# Mutations in a nanobody facing a bacterial four helix bundle protein

The target was a four helix bundle protein from bacteria, possibly a single domain of a longer chain. The binder was a nanobody of 120 residues.

Target sequence: MDRGQHSGLSPQRWAAFSTGQQVLMIANEMNRSRKLLGRSDVAGLRRSYERVLALIDLTIGCSGRRPFRRELLRWRDLPAALYLESSPEAADHDQALRVLLTLSTEAYPQIELWLHSSRPCAVS

Starting binder sequence: QVQLQESGGGLVQAGGSLRLSCAASGSFFSILFMDWDRQAPGKQRELVATIFEGGSTAYADSVKGRFTISRDNAKNTVYLQMNSLKPEDTAVYYCNAHGFDSDDWLTSYWGQGTQVTVSS

Folding the sequences together gives this model.
Amino acid sequence: MDRGQHSGLSPQRWAAFSTGQQVLMIANEMNRSRKLLGRSDVAGLRRSYERVLALIDLTIGCSGRRPFRRELLRWRDLPAALYLESSPEAADHDQALRVLLTLSTEAYPQIELWLHSSRPCAVS
Amino acid sequence: QVQLQESGGGLVQAGGSLRLSCAASGSFFSILFMDWDRQAPGKQRELVATIFEGGSTAYADSVKGRFTISRDNAKNTVYLQMNSLKPEDTAVYYCNAHGFDSDDWLTSYWGQGTQVTVSS
Repeated sequence: MDRGQHSGLSPQRWAAFSTGQQVLMIANEMNRSRKLLGRSDVAGLRRSYERVLALIDLTIGCSGRRPFRRELLRWRDLPAALYLESSPEAADHDQALRVLLTLSTEAYPQIELWLHSSRPCAVS
Repeated sequence: QVQLQESGGGLVQAGGSLRLSCAASGSFFSILFMDWDRQAPGKQRELVATIFEGGSTAYADSVKGRFTISRDNAKNTVYLQMNSLKPEDTAVYYCNAHGFDSDDWLTSYWGQGTQVTVSS
């Protein structure tokens, strides 16, 4: 029960950002996970990947265009696999991040068209 | 829990400047972005400026070139420098922080607001 001036992050607030901004925030969470790889804080690493997955799931839920949504769903498998590993490899993490950044570069022109033709995801 | 306290509002003549501050306190969490909203009487609340964790910023078109959002990471404080103020900037300004709380829930926090009044 919320007892102060707070609530769950609104999907409408998240959807107000461009897909590039959303991807950058996911990439920043991936960078935090990267700093924990090979260290003793295994629980912290798992929590960091949970945060990555939470952001990609929010972004998928706000994505209205089927082809881009399918690319996001496919990408999600990469951090999900890292999350399930007991000792994820830095090379696999770095590959997942490279794929994410490539997806956002390809998404910018399409997302611009989508934003001009319809409202971004408006869930409540 | 994160608590946000805005300050720096007040009355200023058109063309003047104000600097709003927003101090964040409370439990540890990961902040994704912080922003300022405003709500004028009889109007809907609108997003004014955003600063992301990495330091990049975004602004509403109505304030671009006049307002600057910045962050002091050491103090968990966000600022809104408002220059060339116009009567239409008159509103209650709210500070917001968005991120993961200590239980890793995606959460938004906001303050009670600070009044900015720009006289002509």

The structures here were modelled, and the outcomes are computed rankings with no laboratory affinity measurement behind them.

The site combined a helical surface with a short strand. On the helices, target Arg13, Arg32 and Arg51 supplied positive charge, while Trp14, Met25 and Leu55, with Phe17 in a neighbouring loop, supplied greasy surface. The strand, target His6 to Gly8, ran beside the binder's CDR3.

In the starting model, binder Phe33 and Phe52 covered the greasy patch around target Phe17 and Met25. Binder Asp35, Glu53 and Asp104 paired with target Arg13, Arg32 and Arg51 respectively. Binder Leu106, Ser108 and Trp110 formed backbone hydrogen bonds with target Leu9, Ser7 and Gln5.

Each step below was compared with the parent sequence, meaning the best design so far. A mutation was carried forward only when its design ranked ahead of that parent.

## Step 1: L32F

The mutation L32F, in CDR1, was predicted to impair binding severely, and the parent sequence was kept. Leu32 had rested against target Leu55. With phenylalanine there, the model no longer placed the binder reliably. The larger ring was probably too bulky for a space that leucine had filled.

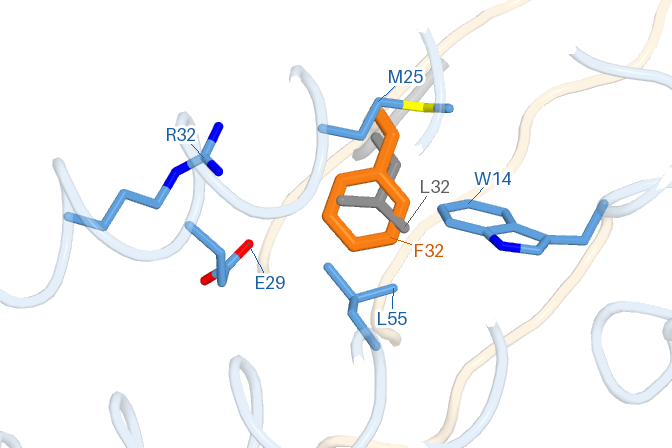
Close-up of L32F, with the old side chain in gray, the new one in orange and target residues, including Glu29, Arg32 and Leu55, in blue. Each close-up shows one of several predicted models, with close polar atoms joined by dashes; the text goes by what most predictions agree on, which may be fewer bonds.

## Step 2: F33Y

F33Y, also in CDR1, left predicted affinity essentially unchanged, so the parent sequence stayed in place. Phe33 had lain against target Arg13, Trp14, Phe17 and Met25, and Tyr33 touched the same four residues. A few contacts elsewhere were lost, including a hydrogen bond from binder Ser30 to target Glu29. Tyrosine keeps the aromatic ring, which may be why the swap was tolerated.

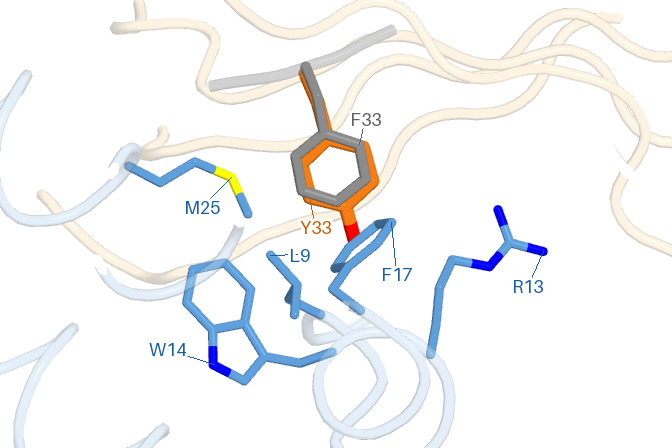
Close-up of F33Y beside target Arg13, Trp14, Phe17 and Met25.

## Step 3: F100L

The CDR3 mutation F100L made the design a far poorer predicted binder than the parent sequence, which was retained. Phe100 had covered target Arg51, Ala54 and Leu55. The leucine variant gave no dependable placement, so its own contacts cannot be read. Leucine is greasy too, but it is smaller and lacks an aromatic ring, and it probably filled this surface less well.

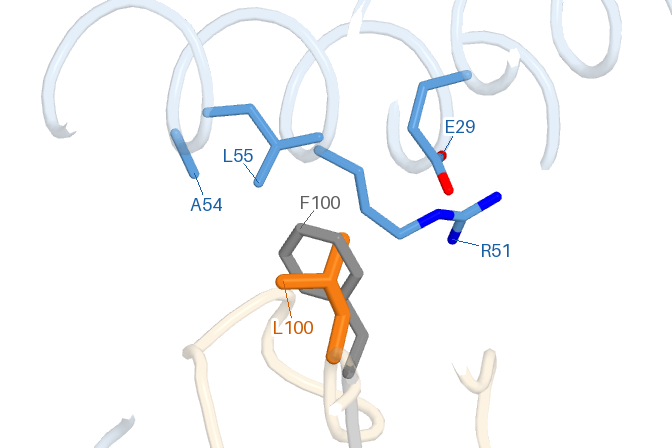
Close-up of F100L, with the variant laid onto the earlier design's pose, near target Arg51, Ala54 and Leu55.

## Step 4: S108D

Predicted affinity decreased sharply with S108D, in CDR3, and the parent sequence did not change. Ser108 had joined target Ser7 through a hydrogen bond between the two backbones. The aspartate variant had no trustworthy predicted pose. The bond did not use the serine side chain, so the likelier problem was the room needed by a larger side chain beside the target strand.

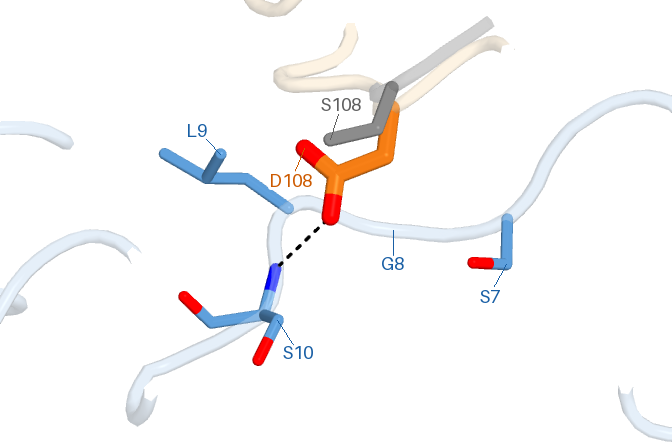
Close-up of S108D beside target Ser7, Gly8, Leu9 and Ser10.

## Step 5: D35N and E53Y

Together, D35N in CDR1 and E53Y in CDR2 were predicted to weaken binding greatly, and neither was kept. Asp35 had formed a salt bridge with target Arg13, and Glu53 one with target Arg32. Neither replacement carries a negative charge, and the model lost confidence in the complex. Losing charge opposite two arginines is a plausible cause, but the pair does not show which change mattered more.

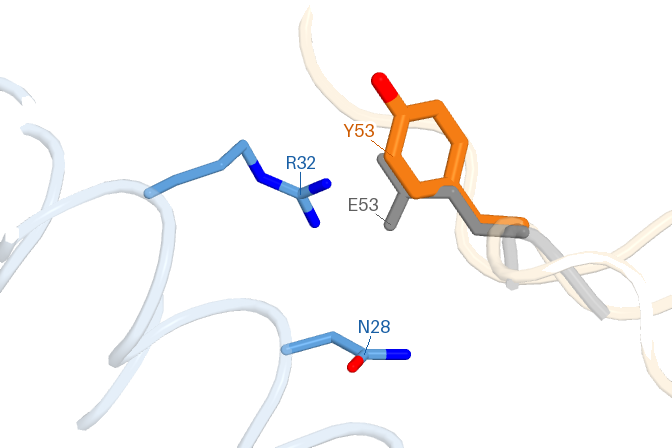
Close-up of E53Y, with the variant laid onto the earlier design's pose, near target Asn28 and Arg32.

## Step 6: L106H

L106H, in CDR3, gave a much poorer predicted binder, leaving the parent sequence as it was. Leu106 had rested on target Leu9 and Leu55, and its backbone had also bonded to that of Leu9. No reliable pose was obtained for the histidine variant. A more polar side chain was probably a poor match for two leucines.

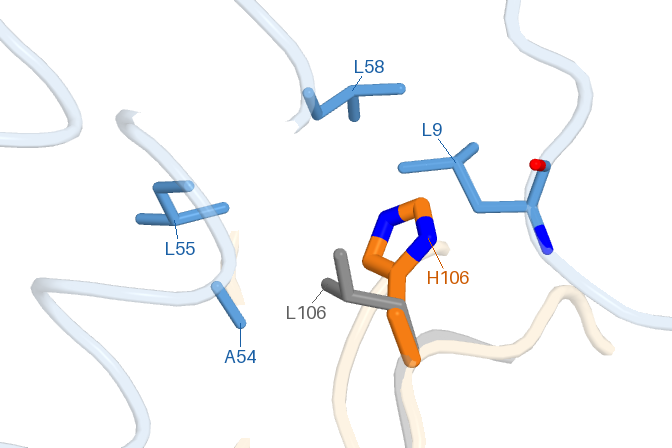
Close-up of L106H, with the variant laid onto the earlier design's pose, near target Leu9, Ala54, Leu55 and Leu58.

## Step 7: T50R and Y109E

T50R in CDR2 and Y109E in CDR3, tested together, were predicted to impair binding by a wide margin, and both were dropped. Thr50 had touched target Phe17, and Tyr109 had lain against target His6. The predicted complex was not dependable after the change. The new arginine would have brought positive charge towards target Arg13, while the glutamate removed an aromatic ring. Either could have done the damage.

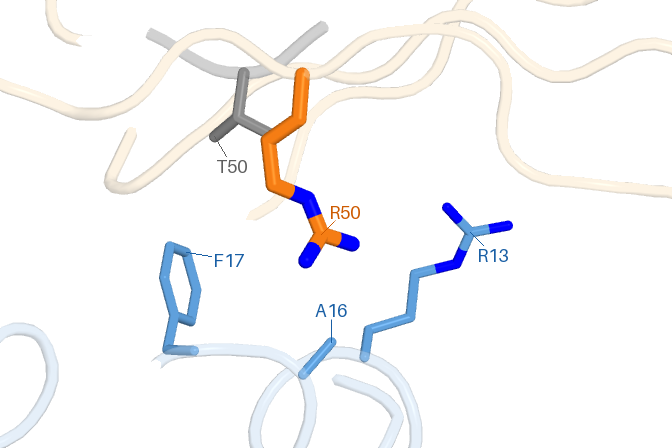
Close-up of T50R near target Arg13, Ala16 and Phe17.

## Step 8: I31F

With I31F, in CDR1, predicted affinity increased, and the mutation was carried into the parent sequence. Ile31 had made no lasting contact with the target. In the new model the backbone of Phe31 formed a hydrogen bond to target Arg32, while the ring itself stayed away from the target. Since isoleucine has the same backbone, the contacts do not fully explain the gain; the ring may have helped indirectly, through the shape of the loop.

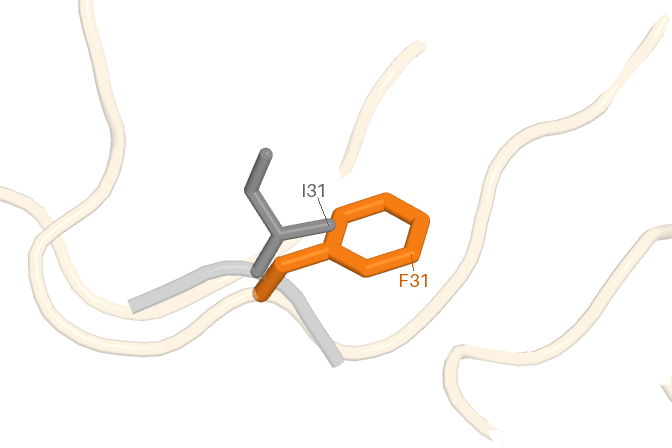
Close-up of I31F, where no target residue lies close enough to be drawn.

## Step 9: S108H

S108H was a far poorer predicted binder than the parent sequence, which was kept. This time the backbone bond between residue 108 and target Ser7 survived. Binder Asp37 gained a salt bridge with target Arg13, while Thr50 lost a hydrogen bond to that same arginine. These mixed changes do not account for so large a drop, although the bulk of histidine beside the strand may have contributed.

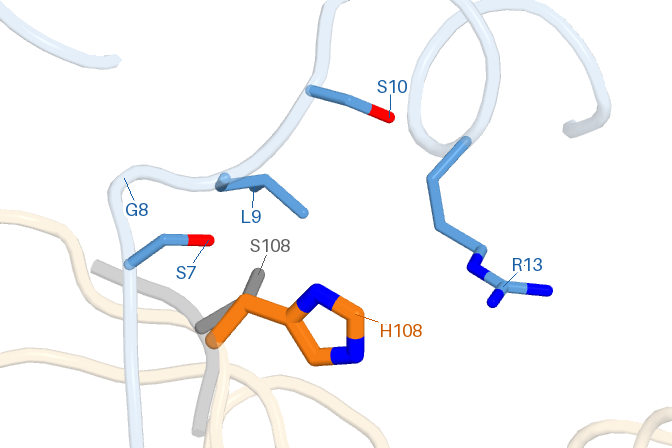
Close-up of S108H with target Ser7, Gly8, Leu9, Ser10 and Arg13.

## Step 10: F29S and L106N

The pair F29S, in CDR1, and L106N, in CDR3, caused a large predicted loss of affinity, and neither entered the parent sequence. Phe29 had touched target Arg51, while Leu106 had held target Leu9 and Leu55. The variant could not be placed with confidence. Polar asparagine probably suited the leucines poorly, as histidine had at the same position, but the share due to F29S remained unknown.

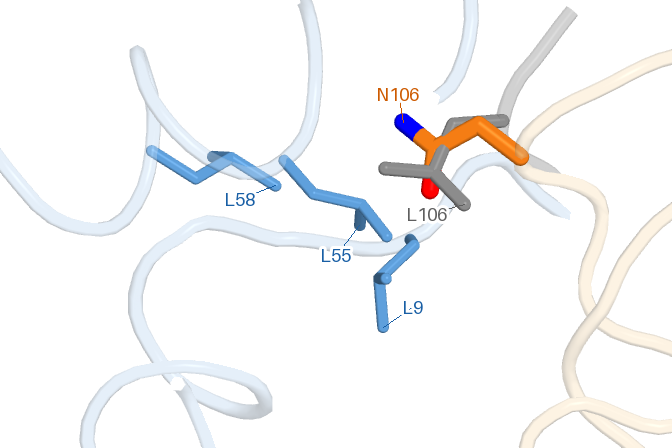
Close-up of L106N near target Leu9, Leu55 and Leu58.

## Step 11: A58D

A58D, in CDR2, was predicted to improve binding, and it joined I31F in the parent sequence. Both the old alanine and the new aspartate lay only lightly against target Gln21, so the contact pattern hardly changed. A polar, charged side chain may simply suit the polar glutamine better than a methyl group does, but the evidence for this is thin.

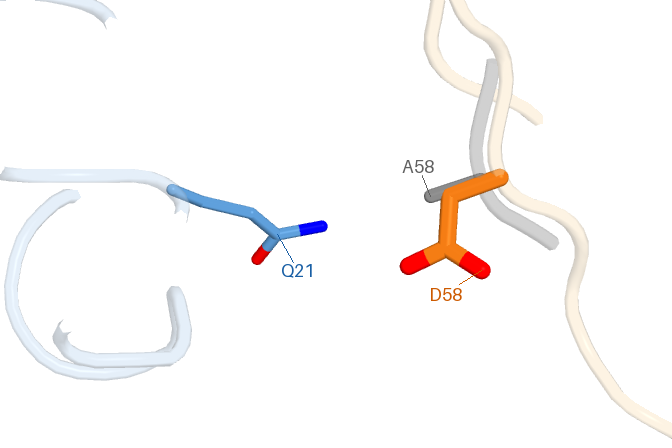
Close-up of A58D beside target Gln21.

## Step 12: F52Y

Predicted affinity barely moved with F52Y, in CDR2, and the parent sequence retained phenylalanine. Both side chains lay against target Phe17, Gln21 and Met25. As at position 33, tyrosine preserved the aromatic ring, and the added hydroxyl brought no predicted advantage.

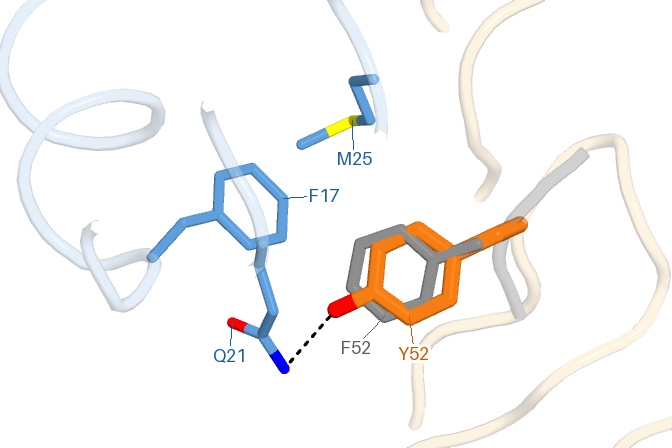
Close-up of F52Y beside target Phe17, Gln21 and Met25.

## Step 13: S30G and F33R

S30G and F33R, both in CDR1, together made a drastically poorer predicted binder, and the parent sequence was unchanged. Ser30 had hydrogen bonded to target Arg32, and Phe33 had covered target Arg13, Trp14, Phe17 and Met25. In the new model the binder adopted a different pose: Gly30 touched nothing steadily, and Arg33 reached target Thr102, Leu103 and Thr105 instead. A positive charge probably could not replace a ring in a greasy patch that also contains Arg13, though S30G may have added to the loss.

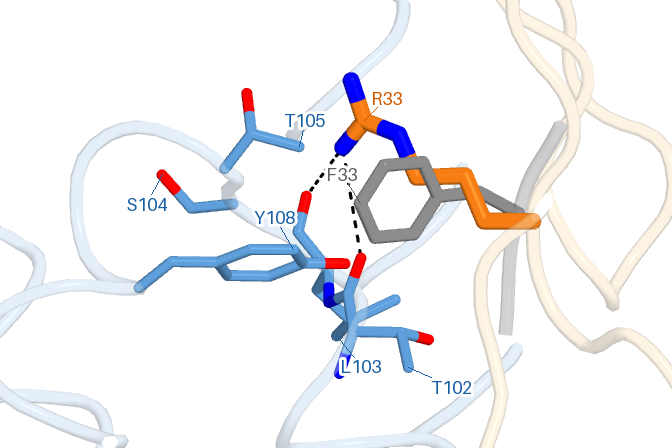
Close-up of F33R, with the old binder laid onto the new pose, near target Thr102, Leu103, Ser104, Thr105 and Tyr108.

## Step 14: S108I

S108I was predicted to bind much more weakly than the parent sequence, which was kept. Ile108 settled against target Gly8 and Leu9, but the backbone bond to target Ser7 disappeared, as did the one between binder Leu106 and target Leu9. The extra greasy contact apparently did not repay the lost strand pairing. Like aspartate and histidine, isoleucine is larger than serine.

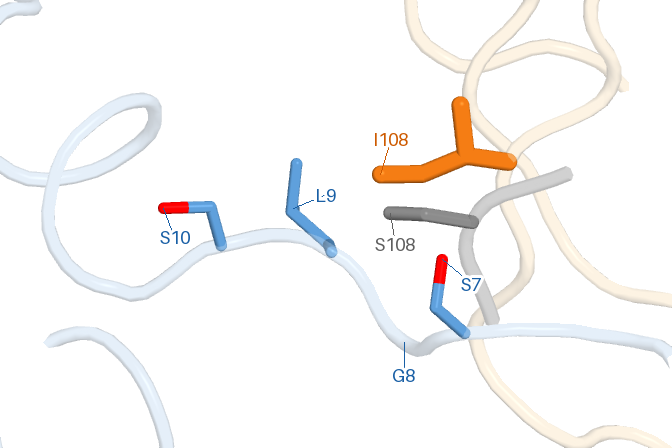
Close-up of S108I beside target Ser7, Gly8, Leu9 and Ser10.

## Step 15: F100L

F100L was tried again, now in a parent sequence carrying I31F and A58D, and predicted affinity again fell steeply. Phe100 had been touching target Glu29, Arg51, Ala54 and Leu55. As before, the leucine variant had no reliable pose. The two added mutations had not removed the apparent need for a large aromatic side chain here.

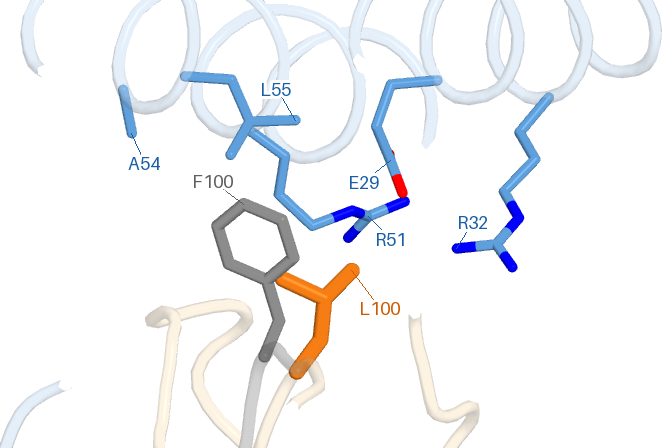
Close-up of F100L, with the variant laid onto the earlier design's pose, near target Glu29, Arg51, Ala54 and Leu55.

## Step 16: F29A and T107S

F29A, in CDR1, and T107S, in CDR3, together gave a better predicted binder, and both were added to the parent sequence. Phe29 had no lasting target contact in this parent, and Ala29 only grazed target Arg51. Thr107 had rested on target His6, whereas Ser107 lay lightly near target Ser7, Gly8 and Leu9. Binder Ser30 gained contact with Arg51, but Ser102 lost a hydrogen bond to target Arg47. Such small exchanges do not clearly explain the gain, nor can it be assigned to either mutation.

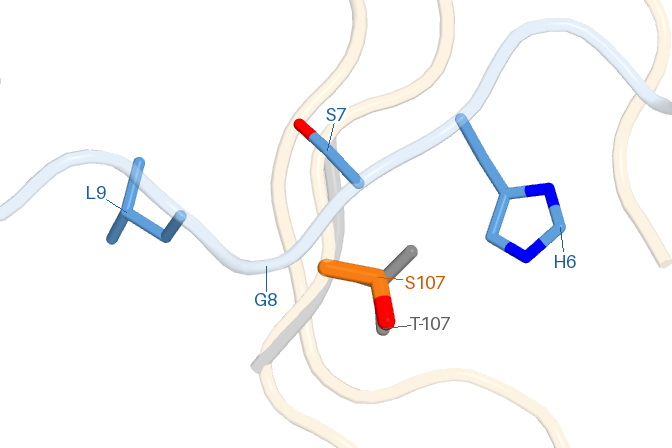
Close-up of T107S near target His6, Ser7, Gly8 and Leu9.

## Step 17: L32R and F100G

L32R in CDR1 and F100G in CDR3 were jointly predicted to impair binding severely, so the parent sequence stood. Leu32 had touched target Leu55, and Phe100 had covered target Arg51, Ala54 and Leu55. The new binder arginine formed a salt bridge with target Glu29 but also sat close to target Arg32 and Arg51, which carry the same charge. Gly100 touched nothing, the pose shifted, and binder Ser30 lost its hydrogen bonds to Glu29 and target Arg32. Charge repulsion and the missing ring are both likely contributors.

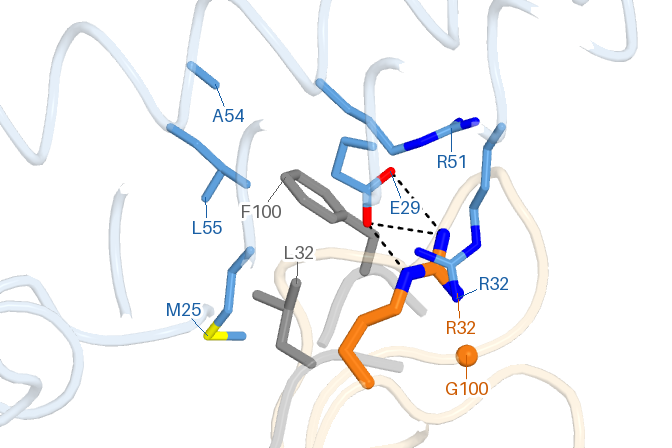
Close-up of L32R and F100G with target Glu29, Arg32, Arg51, Ala54 and Leu55.

## Step 18: E53L and Y109H

The combination of E53L, in CDR2, and Y109H, in CDR3, was a far poorer predicted binder, and neither mutation was adopted. Glu53 had hydrogen bonded to target Asn28, and Tyr109 had lain against target His6. No confident complex was predicted for the variant. Leucine cannot make the side-chain hydrogen bonds that glutamate can, which may have mattered, but the effect of Y109H was not separated.

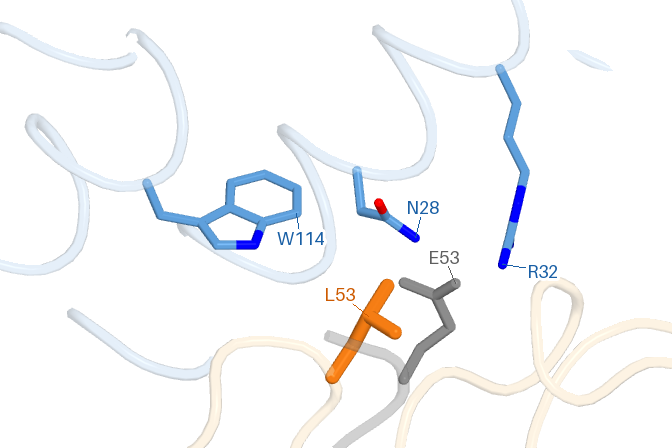
Close-up of E53L near target Asn28, Arg32 and Trp114.

## The final design

The best design carried I31F, A58D, F29A and T107S, and its predicted affinity was far higher than that of the starting binder.

Final binder sequence: QVQLQESGGGLVQAGGSLRLSCAASGSFASFLFMDWDRQAPGKQRELVATIFEGGSTDYADSVKGRFTISRDNAKNTVYLQMNSLKPEDTAVYYCNAHGFDSDDWLSSYWGQGTQVTVSS

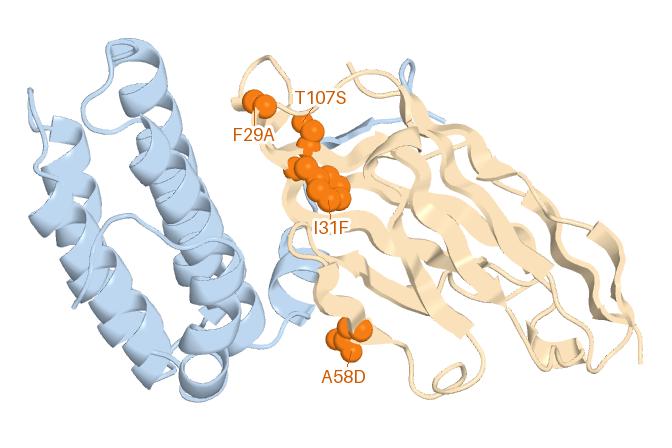
The whole final complex, with the target in pale blue, the binder in pale orange and the side chains that differ from the start shown as orange spheres.

## What this target wants from a binder

The predictions favored aromatic side chains at binder positions 33 and 52, over target Phe17 and Met25, where phenylalanine and tyrosine ranked alike. Position 100 favored phenylalanine against target Arg51, Ala54 and Leu55; leucine failed there twice. Leucine was favored at position 32, beside target Leu55, and at position 106, between target Leu9 and Leu55. Larger phenylalanine was unsuitable at the first, and polar histidine at the second.

Position 108 favored small serine beside the target strand, since aspartate, histidine and isoleucine all ranked far lower. Acidic residues at positions 35, 53 and 104 suited the site's arginines and, at 53, target Asn28. That lesson is less certain: positions 35 and 53 were changed only alongside other mutations, and 104 was never changed. The same caution applies to Tyr109 against target His6 and to Thr50 near target Arg13.

At the edges, phenylalanine at 31 and aspartate at 58 were each favored on their own, while alanine at 29 and serine at 107 were favored only as a pair. The predictions advise against adding positive charge near target Arg13, Arg32 and Arg51, shrinking the ring at position 100, placing polar groups against the leucines, or crowding the strand.